# Designing a minibinder against a bacterial NTF2 family protein

The chemical problem at this site is to cover hydrophobic side chains without stranding the charges that lie among them. The target, a bacterial protein of the nuclear transport factor 2 family, offers a mostly helical surface where proline, methionine, isoleucine and leucine mingle with acids, lysines and amides. All structures here are predictions, and the outcomes come from scoring their interfaces rather than from measurement.

Target sequence, possibly one domain of the protein: MKKTALEILEVFQQSISAQTPDWMDLMDENIVFQGPVDKVEGKEANINLHLEFGKLIRGHELLSITGGENIVSTQVILKIETPSGKIIALDIAEFYTIEEGKIKAMKIYYDPTEYKKEFNL

Starting minibinder, 66 residues: MTEEEREELKKEALKELQEILEKYFSAESNNKSEFLRAAMKLLSKYPGIIDGGDVYRAYAKFKEER

Predicted complex (target, then binder):
């Protein structure tokens, strides 16, 4: 049975939380990530981004999630540890494009001011 | 470091990665969630030699062959 876009994202998020490798298989070969600070193209580059950024994550709270035919949108609070040891919170809007059971794009929006300051960007 | 030295270190790193895959994906293992934790430690052991792309390629190849 074909999974909905919401179901695909739920598997993706569950795999990340459980630290199983399944989420890597859900990324399209040409997946594009776009955030306020960087853009990352390609499955392997995005897997590397996730593994490196994941080292900084100290908390994640899903505030809302809405699924359409090919788009899933979320609001999350992501807590990360900065190089100085400070915990900062990012209030993030996320938009996932999902087609044929694969994540094709991830676009996120948040105020990058504190992140840029803490990471000297 | 020479290109030859870098290539030898990469061969060592990829061998260790294969061992991690074999450990965490054996038919009797309940530790599949520990694969990424072990792989991330390996990435830190070989900085600039392997990256997350290497982890995925090894995982994908291992899965295809099993």
């Amino acid at each position: 049975m074909k999974k909905t876009a919401l179901e695909i994202l739920e598997v993706f998020q569950q795999s990340i939380s459980a630290q199983t490798p399944d989420w890597m298989d859900l990324m399209d070969e040409n997946i594009v990530f776009q955030g306020p600070v960087d853009k990352v193209e390609g499955k392997e580059a995005n897997i590397n981004l996730h593994l490196e950024f994941g080292k900084l994550i100290r908390g994640h709270e899903l505030l809302s999630i809405t699924g359409g035919e090919n788009i899933v949108s979320t609001q999350v609070i992501l807590k990360i540890e900065t190089p100085s040891g400070k915990i900062i919170a990012l209030d993030i809007a996320e938009f996932y494009t999902i087609e044929e059971g694969k994540i094709k794009a991830m676009k996120i929006y948040y105020d990058p001011t504190e992140y840029k300051k803490e990471f000297n960007l | 470091m020479t290109e030859e030295e870098r290539e030898e270190l990469k061969k060592e790193a990829l061998k260790e990665l294969q061992e991690i895959l074999e450990k965490y994906f054996s038919a009797e293992s309940n530790n599949k969630s520990e694969f990424l934790r072990a792989a991330m430690k390996l990435l830190s052991k070989y900085p600039g030699i392997i990256d997350g792309g290497d982890v995925y390629r090894a995982y994908a190849k291992f899965k295809e062959e099993r």

The binder initially uses Phe25 of helix 1 and Phe35, Leu36 and Met40 of helix 2 to cover the target around Pro21 and Leu51. From a loop and helix 3, Asp51, Gly52, Tyr56, Arg57, Tyr59 and Lys63 meet the target around Asp25, Glu44 and Asn48. Each round makes replacements in the running best and is compared with it.

## Pro21 and the Glu44–Asn48 face

Round 1 tests F35I, and predicted affinity falls sharply. The binder's Phe35 rests against the target's Pro21, whereas the isoleucine variant yields no reliable bound arrangement. A flat aromatic ring is a good partner for proline, and a smaller, branched side chain probably cannot reproduce that fit. The starting design remains the running best.

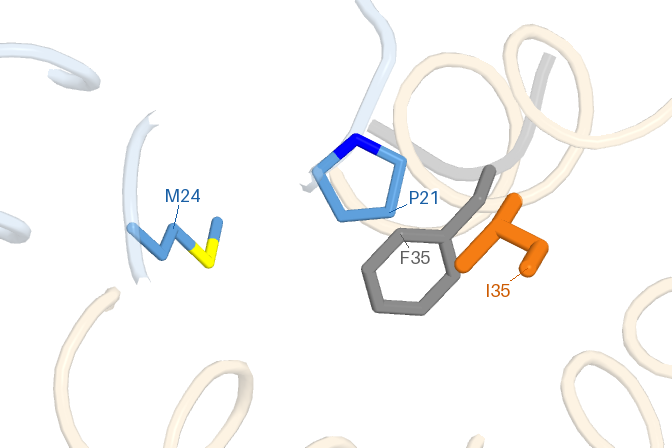
F35I beside the target's Pro21 and Met24, with the old side chain gray, the new one orange and target residues blue, as in all close-ups. Throughout, dashed lines are the polar contacts of just the one model drawn; the text follows the consensus of the predictions, so the two can differ.

Round 2 makes G53V, and the predicted binding outlook is positive. The binder's Gly53 only grazes the target's Glu44 and Asn48, while valine packs against both, probably filling spare room beside their carbon stems. Elsewhere, the binder's Tyr56 reaches Glu44 too, and its Lys32 gains contact with the target's Pro21 and a salt bridge to Asp22. G53V is carried forward.

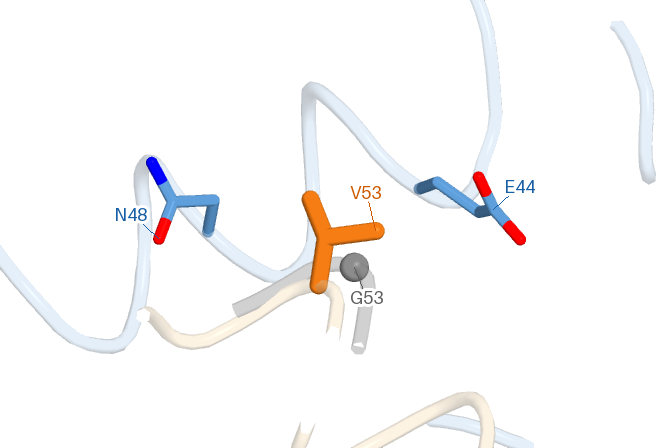
G53V with the target's Glu44 and Asn48.

Round 3 combines S44N/D54E/A60K/E64K, and the modelled hold on the target is looser. None of the original residues has a steady target contact. The new Asn44 hydrogen-bonds to the target's Lys55 and Lys60 brushes its Glu44, but binder Lys32 loses contact with Pro21, and Val53 with Asn48. The added hydrogen bond may not repay the lost packing. The set is dropped.

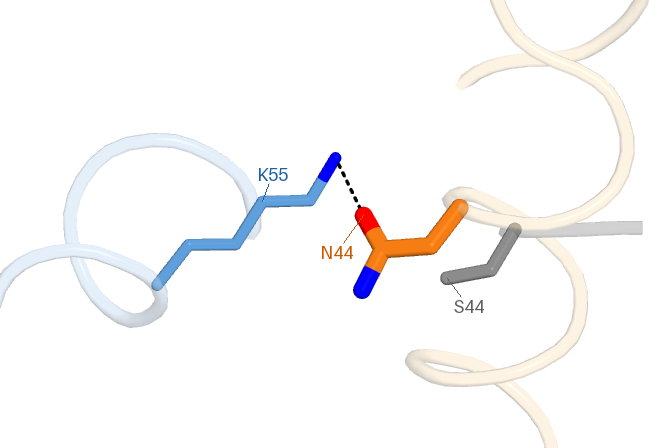
S44N with the target's Lys55.

## Helix 2, its neighbours and the Gln19–Asp22 stretch

Round 4 brings K32D/L36Y/G48K/I50L, and the binder is expected to bind far less readily. No convincing complex emerges. Aspartate replaces the lysine paired with the target's Asp22, and a bulky tyrosine replaces the leucine lying on its Gln19 and Thr20. Either could hurt, as could the two loop replacements, although those positions had no steady contact. None is kept.

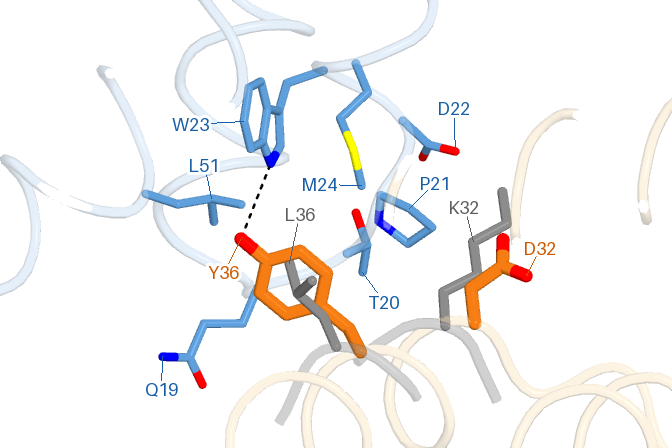
L36Y and K32D beside the target's Gln19 to Met24 and Leu51.

In round 5, S33T/R37I/V53P/Y56F brings a large predicted loss of affinity, again without a dependable pose. Phenylalanine lacks the hydroxyl with which binder Tyr56 can hydrogen-bond to the target's Lys43, and isoleucine cannot replace Arg37's hydrogen bond to the target's Gln19. Proline also displaces the valine gained earlier, while position 33 had little contact to lose. The cause cannot be singled out, and the running best stands.

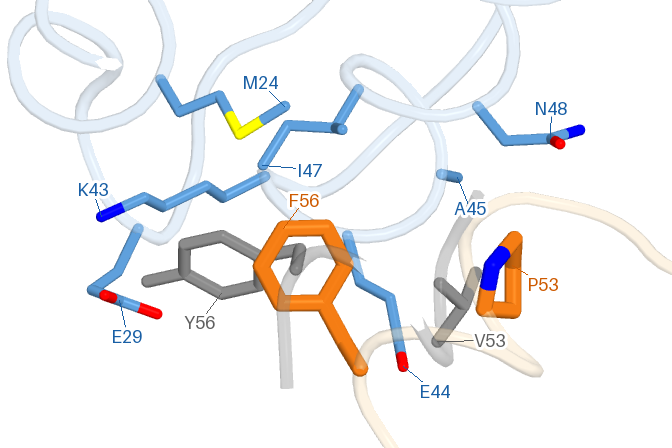
Y56F and V53P among target residues including Met24, Lys43, Glu44, Ile47 and Asn48.

For round 6, K32D/S33D/D51E/V53S, the computed outlook is strongly negative. The binder's Asp32 still lies on the target's Thr20 and Pro21, but now faces Asp22 with a like charge, and Asp33 adds another acid nearby. Binder Phe35 also loses Pro21. Glu51 makes only glancing contacts, while Ser53 keeps its packing and adds a backbone hydrogen bond to the target's Asn48. Repulsion plausibly outweighs this and other new contacts, and the set is discarded.

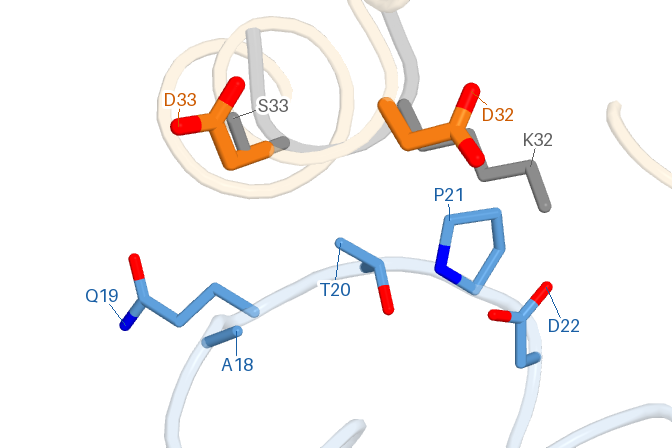
K32D and S33D beside the target's Ala18 to Asp22.

Round 7 tries G48E alone, and the predicted hold is neither tighter nor looser. Neither glycine nor glutamate at this binder loop position makes steady contact with the target, so the added charge appears to have little to act on. The running best is unchanged.

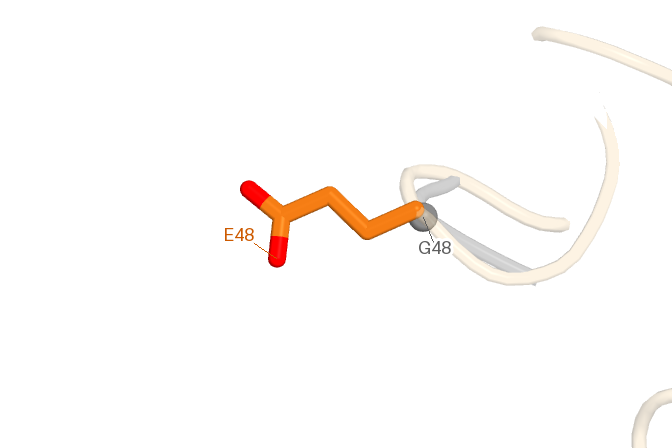
G48E, with no target residue close enough to be drawn.

With F25L/E34K/L36M/G48E in round 8, the binder is predicted to bind more readily. Leu36 covered the target's Gln19 and Thr20, and Met36 extends that coverage to Pro21 and Met24. A flexible, unbranched side chain may follow this uneven surface better. Binder position 25 gives up a faint contact with Pro21, and positions 34 and 48 stay clear of the target. Methionine is the likeliest contributor, though it is not tested alone. All four replacements enter the running best.

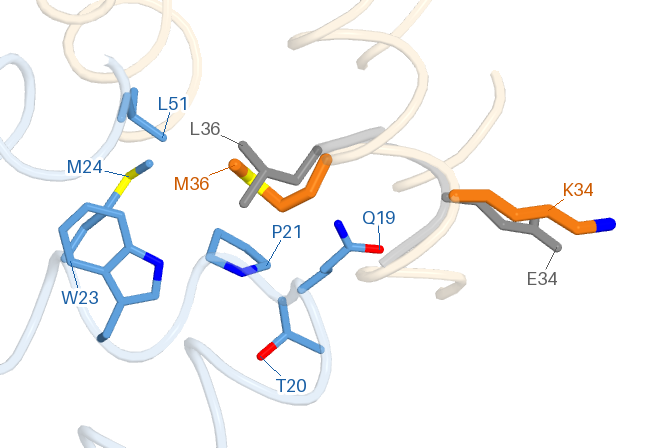
L36M and E34K, with target residues including Gln19, Thr20, Pro21 and Met24.

Round 9, A27P/R66Q, gives a gain in predicted affinity. Neither position steadily touches the target before or after, and the new contact lies elsewhere, between binder Tyr59 and the target's Asp25. Proline might stiffen its loop, but the contacts do not really explain the gain. Both replacements are carried forward.

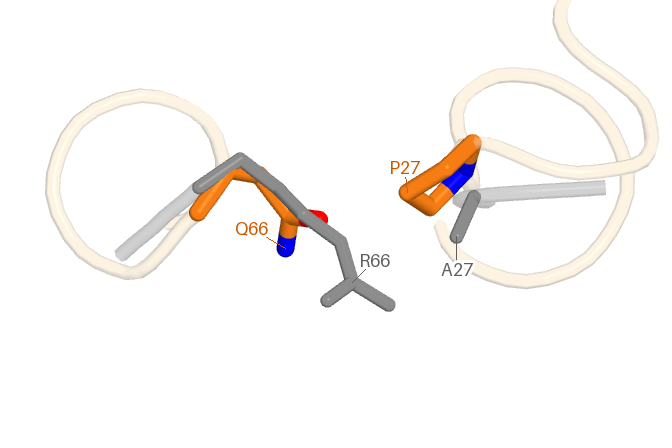
A27P and R66Q, with no target residue near enough to be shown.

Round 10 isolates K32D, and the modelled outlook is negative. Aspartate preserves the packing on the target's Thr20 and Pro21, but turns the salt bridge with Asp22 into a close encounter between two acids. This is direct support for a charge preference here. The penalty is smaller than in rounds 4 and 6, suggesting that their other replacements also cost something. Lys32 stays.

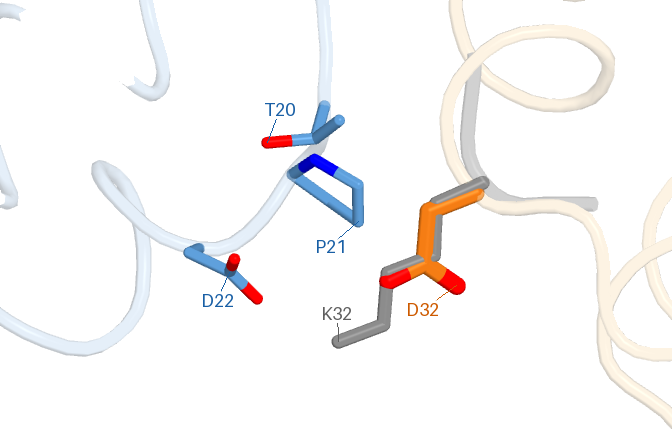
K32D with the target's Thr20, Pro21 and Asp22.

Round 11 introduces K32R/M36E/V53S/Y59E, and the predicted hold is much looser, with no trustworthy pose. Arginine preserves the charge at position 32, but Glu36 puts an acid where methionine covered the target's Pro21 and Met24. Glu59 puts another where tyrosine hydrogen-bonded to its Asp25, and serine removes the valine lying on its Glu44. The two acids look chemically least suited, though blame cannot be divided. Nothing is retained.

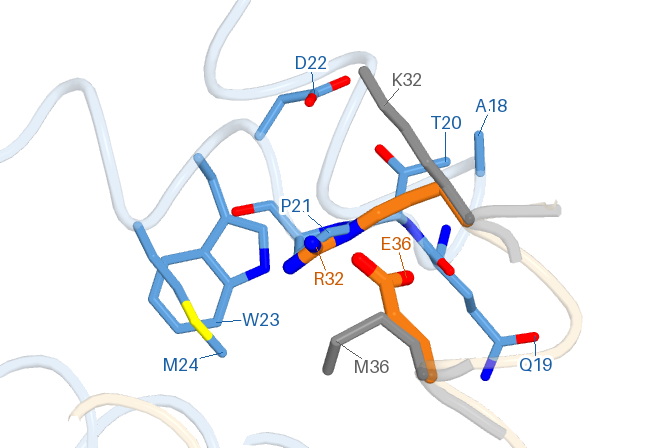
M36E and K32R, laid onto the earlier design's pose, beside the target's Ala18 to Met24.

## Helix 3 and the loop leading into it

After D51E/R57K in round 12, the binder is expected to engage the target far less readily, and its placement becomes uncertain. Both replacements conserve charge. However, binder Asp51 packs against the target's Asn48, and Arg57 both lies along Glu44 and forms a salt bridge with it. A longer acid, or an amine in place of arginine's broad guanidinium group, may spoil that geometry. Both original residues stay.

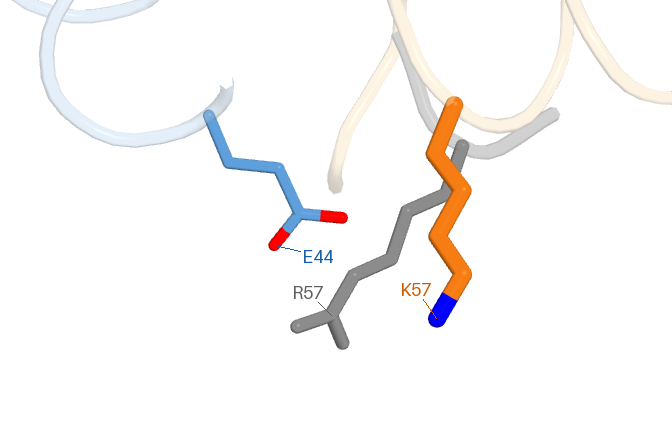
R57K, laid onto the earlier design's pose, with the target's Glu44.

Round 13 tests S33G/R37K/Y56S/Y59L, and predicted affinity drops steeply. No credible pose is found. Binder positions 33 and 37 only skim the target, but Tyr56 spans its Met24, Lys43, Glu44 and Ile47, and Tyr59 covers Pro21 and Asp25. Serine is too short to stand in for a ring, and leucine has no hydroxyl to offer Asp25. Losing the tyrosines is the probable cause, and the set is dropped.

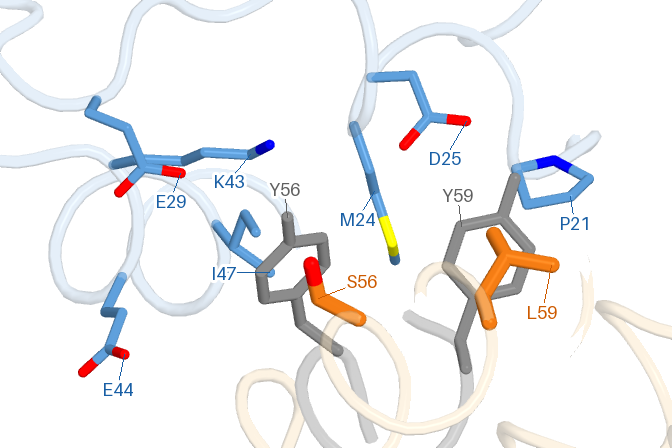
Y56S and Y59L among target residues including Pro21, Met24, Asp25, Lys43, Glu44 and Ile47.

Round 14 makes R57N alone, with a negative predicted outlook for binding. The short, neutral asparagine loses both the packing and the salt bridge with the target's Glu44. Binder Tyr56 also leaves Glu44 and takes over from Tyr59 in hydrogen-bonding to Asp25, while Met40 loses the target's Lys55. A new hydrogen bond from binder Asp51 to Asn48 apparently does not compensate. Arg57, which seems to help seat the whole helix, is kept.

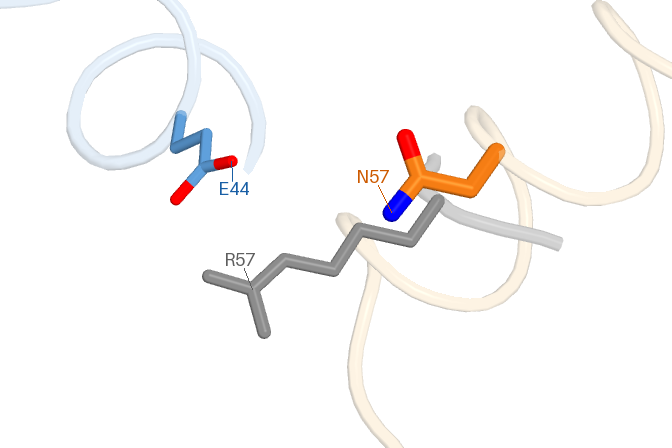
R57N with the target's Glu44.

Round 15 tries G52K, and the computed hold is far looser. Gly52, at the start of the binder's helix 3, hydrogen-bonds through its backbone to the target's Asn48; with lysine, no well-defined complex is predicted. Such a close backbone approach probably leaves no room for a long side chain, or depends on a conformation that glycine adopts easily. Glycine stays.

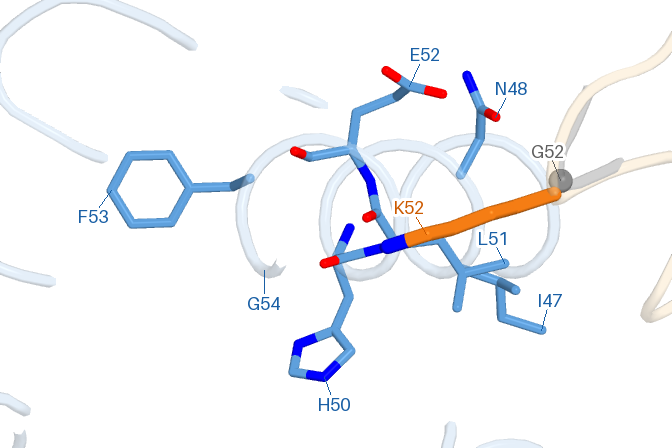
G52K, laid onto the earlier design's pose, beside target residues including Ile47, Asn48, Leu51 and Glu52.

With K32R/S33N/R57A/Y59D in round 16, the binder is predicted to bind much less readily, and it adopts a different pose. Arg32 now pairs with the target's Asp91 and Asp59 with its Lys116, while Asn33 grazes its Ser64 and Gln75 and Ala57 has no steady partner. Removing the side chains that held the target's Glu44 and Asp25 plausibly releases the original site, so the new salt bridges are no sign of progress. The running best stands.

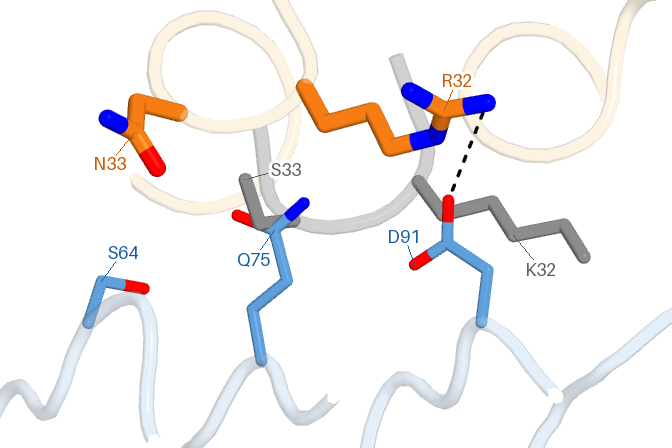
K32R and S33N, with the old binder laid onto the new pose, beside the target's Ser64, Gln75 and Asp91.

## Around Asn48, Lys55 and Trp23

Round 17, N31D/K34A/S44F/D51L, shows a loss in predicted affinity. Phe44 gains packing on the target's Lys55, but Leu51 only brushes the Asn48 that aspartate rested against, and binder positions 31 and 34 remain out of contact. Several contacts appear elsewhere, while binder Tyr59 loses its packing on the target's Asp25. The contacts give no clear explanation for the net loss. The set is not kept.

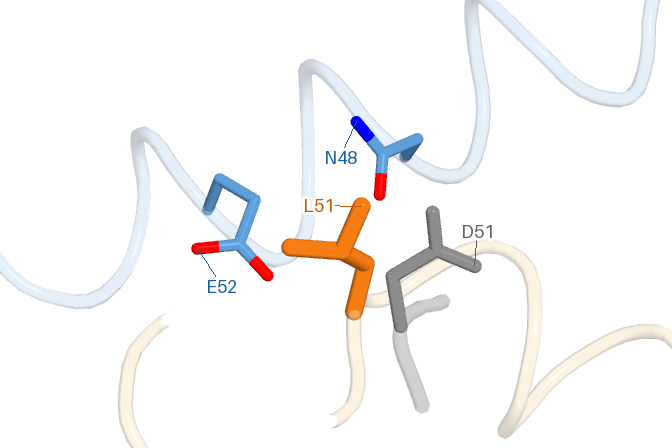
D51L with the target's Asn48 and Glu52.

For M36Y/D51P in round 18, the modelled outlook is strongly negative. Tyr36 gains a hydrogen bond to the target's Trp23 but gives up Met24, and Pro51 scarcely reaches Asn48. Binder Met40, Tyr56 and Tyr59 also lose interactions with the target's Lys55, Glu44 and Asp25, respectively. Such scattered losses suggest that the rigid ring, the proline or both shift the binder's seating. Neither is retained.

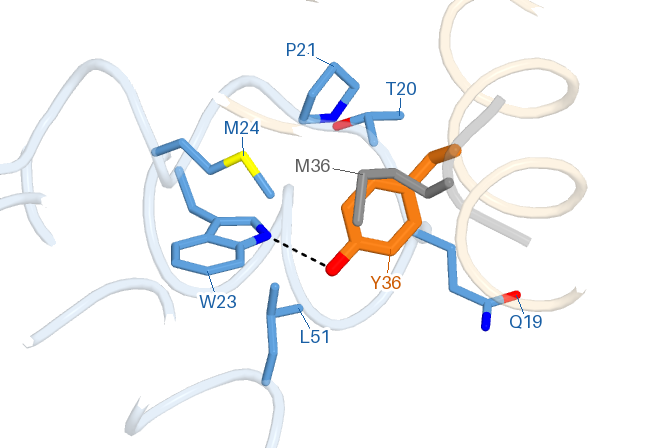
M36Y among target residues including Gln19, Pro21, Trp23 and Met24.

## What this target wants

The best design overall comes from round 9 and carries F25L/A27P/E34K/L36M/G48E/G53V/R66Q. Its predicted binding is far better than that of the start, and its interface is modelled with confidence.

Final sequence: MTEEEREELKKEALKELQEILEKYLSPESNNKSKFMRAAMKLLSKYPEIIDGVDVYRAYAKFKEEQ

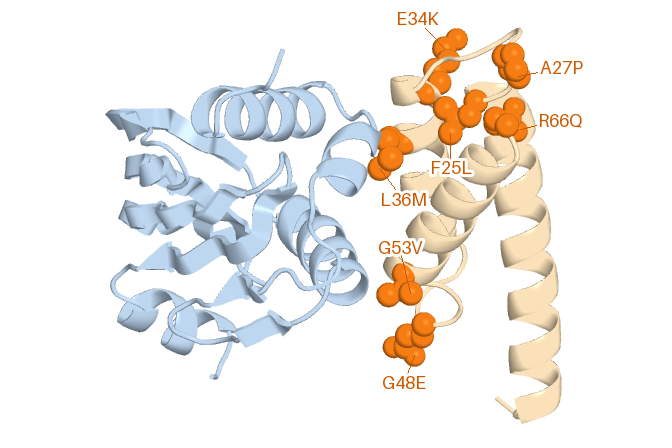
The whole final complex, with the target pale blue, the binder pale orange and side chains that differ from the start as orange spheres.

The predictions favor hydrophobic cover from helix 2: aromatic Phe35 on the target's Pro21, flexible Met36 across its Gln19, Thr20, Pro21 and Met24, and Met40 on its Leu51 and Lys55. On helix 3 they favor Gly52 against the target's Asn48, followed by a compact Val53 on Glu44. Binder Tyr56 and Tyr59 combine ring packing with hydrogen bonds to the target's Lys43 and Asp25, respectively.

They also favor a positive partner for each of three target acids: binder Lys32 for Asp22, Arg57 for Glu44 and Lys63 for Asp25. Single replacements support the choices at binder positions 32, 35, 52, 53 and 57. Evidence for Met36, Asp51 and the tyrosines comes from combined replacements, and Met40 and Lys63 are never varied.

The predictions argue against acids facing the target's acids, a long side chain at binder position 52, and loss of the ring at 35 or the arginine at 57. Less certainly, they disfavor tyrosine or glutamate at 36 and departures from Asp51, Tyr56 or Tyr59. Above all, they favor preserving this packing and charge pairing over trading it for a new hydrogen bond or salt bridge elsewhere.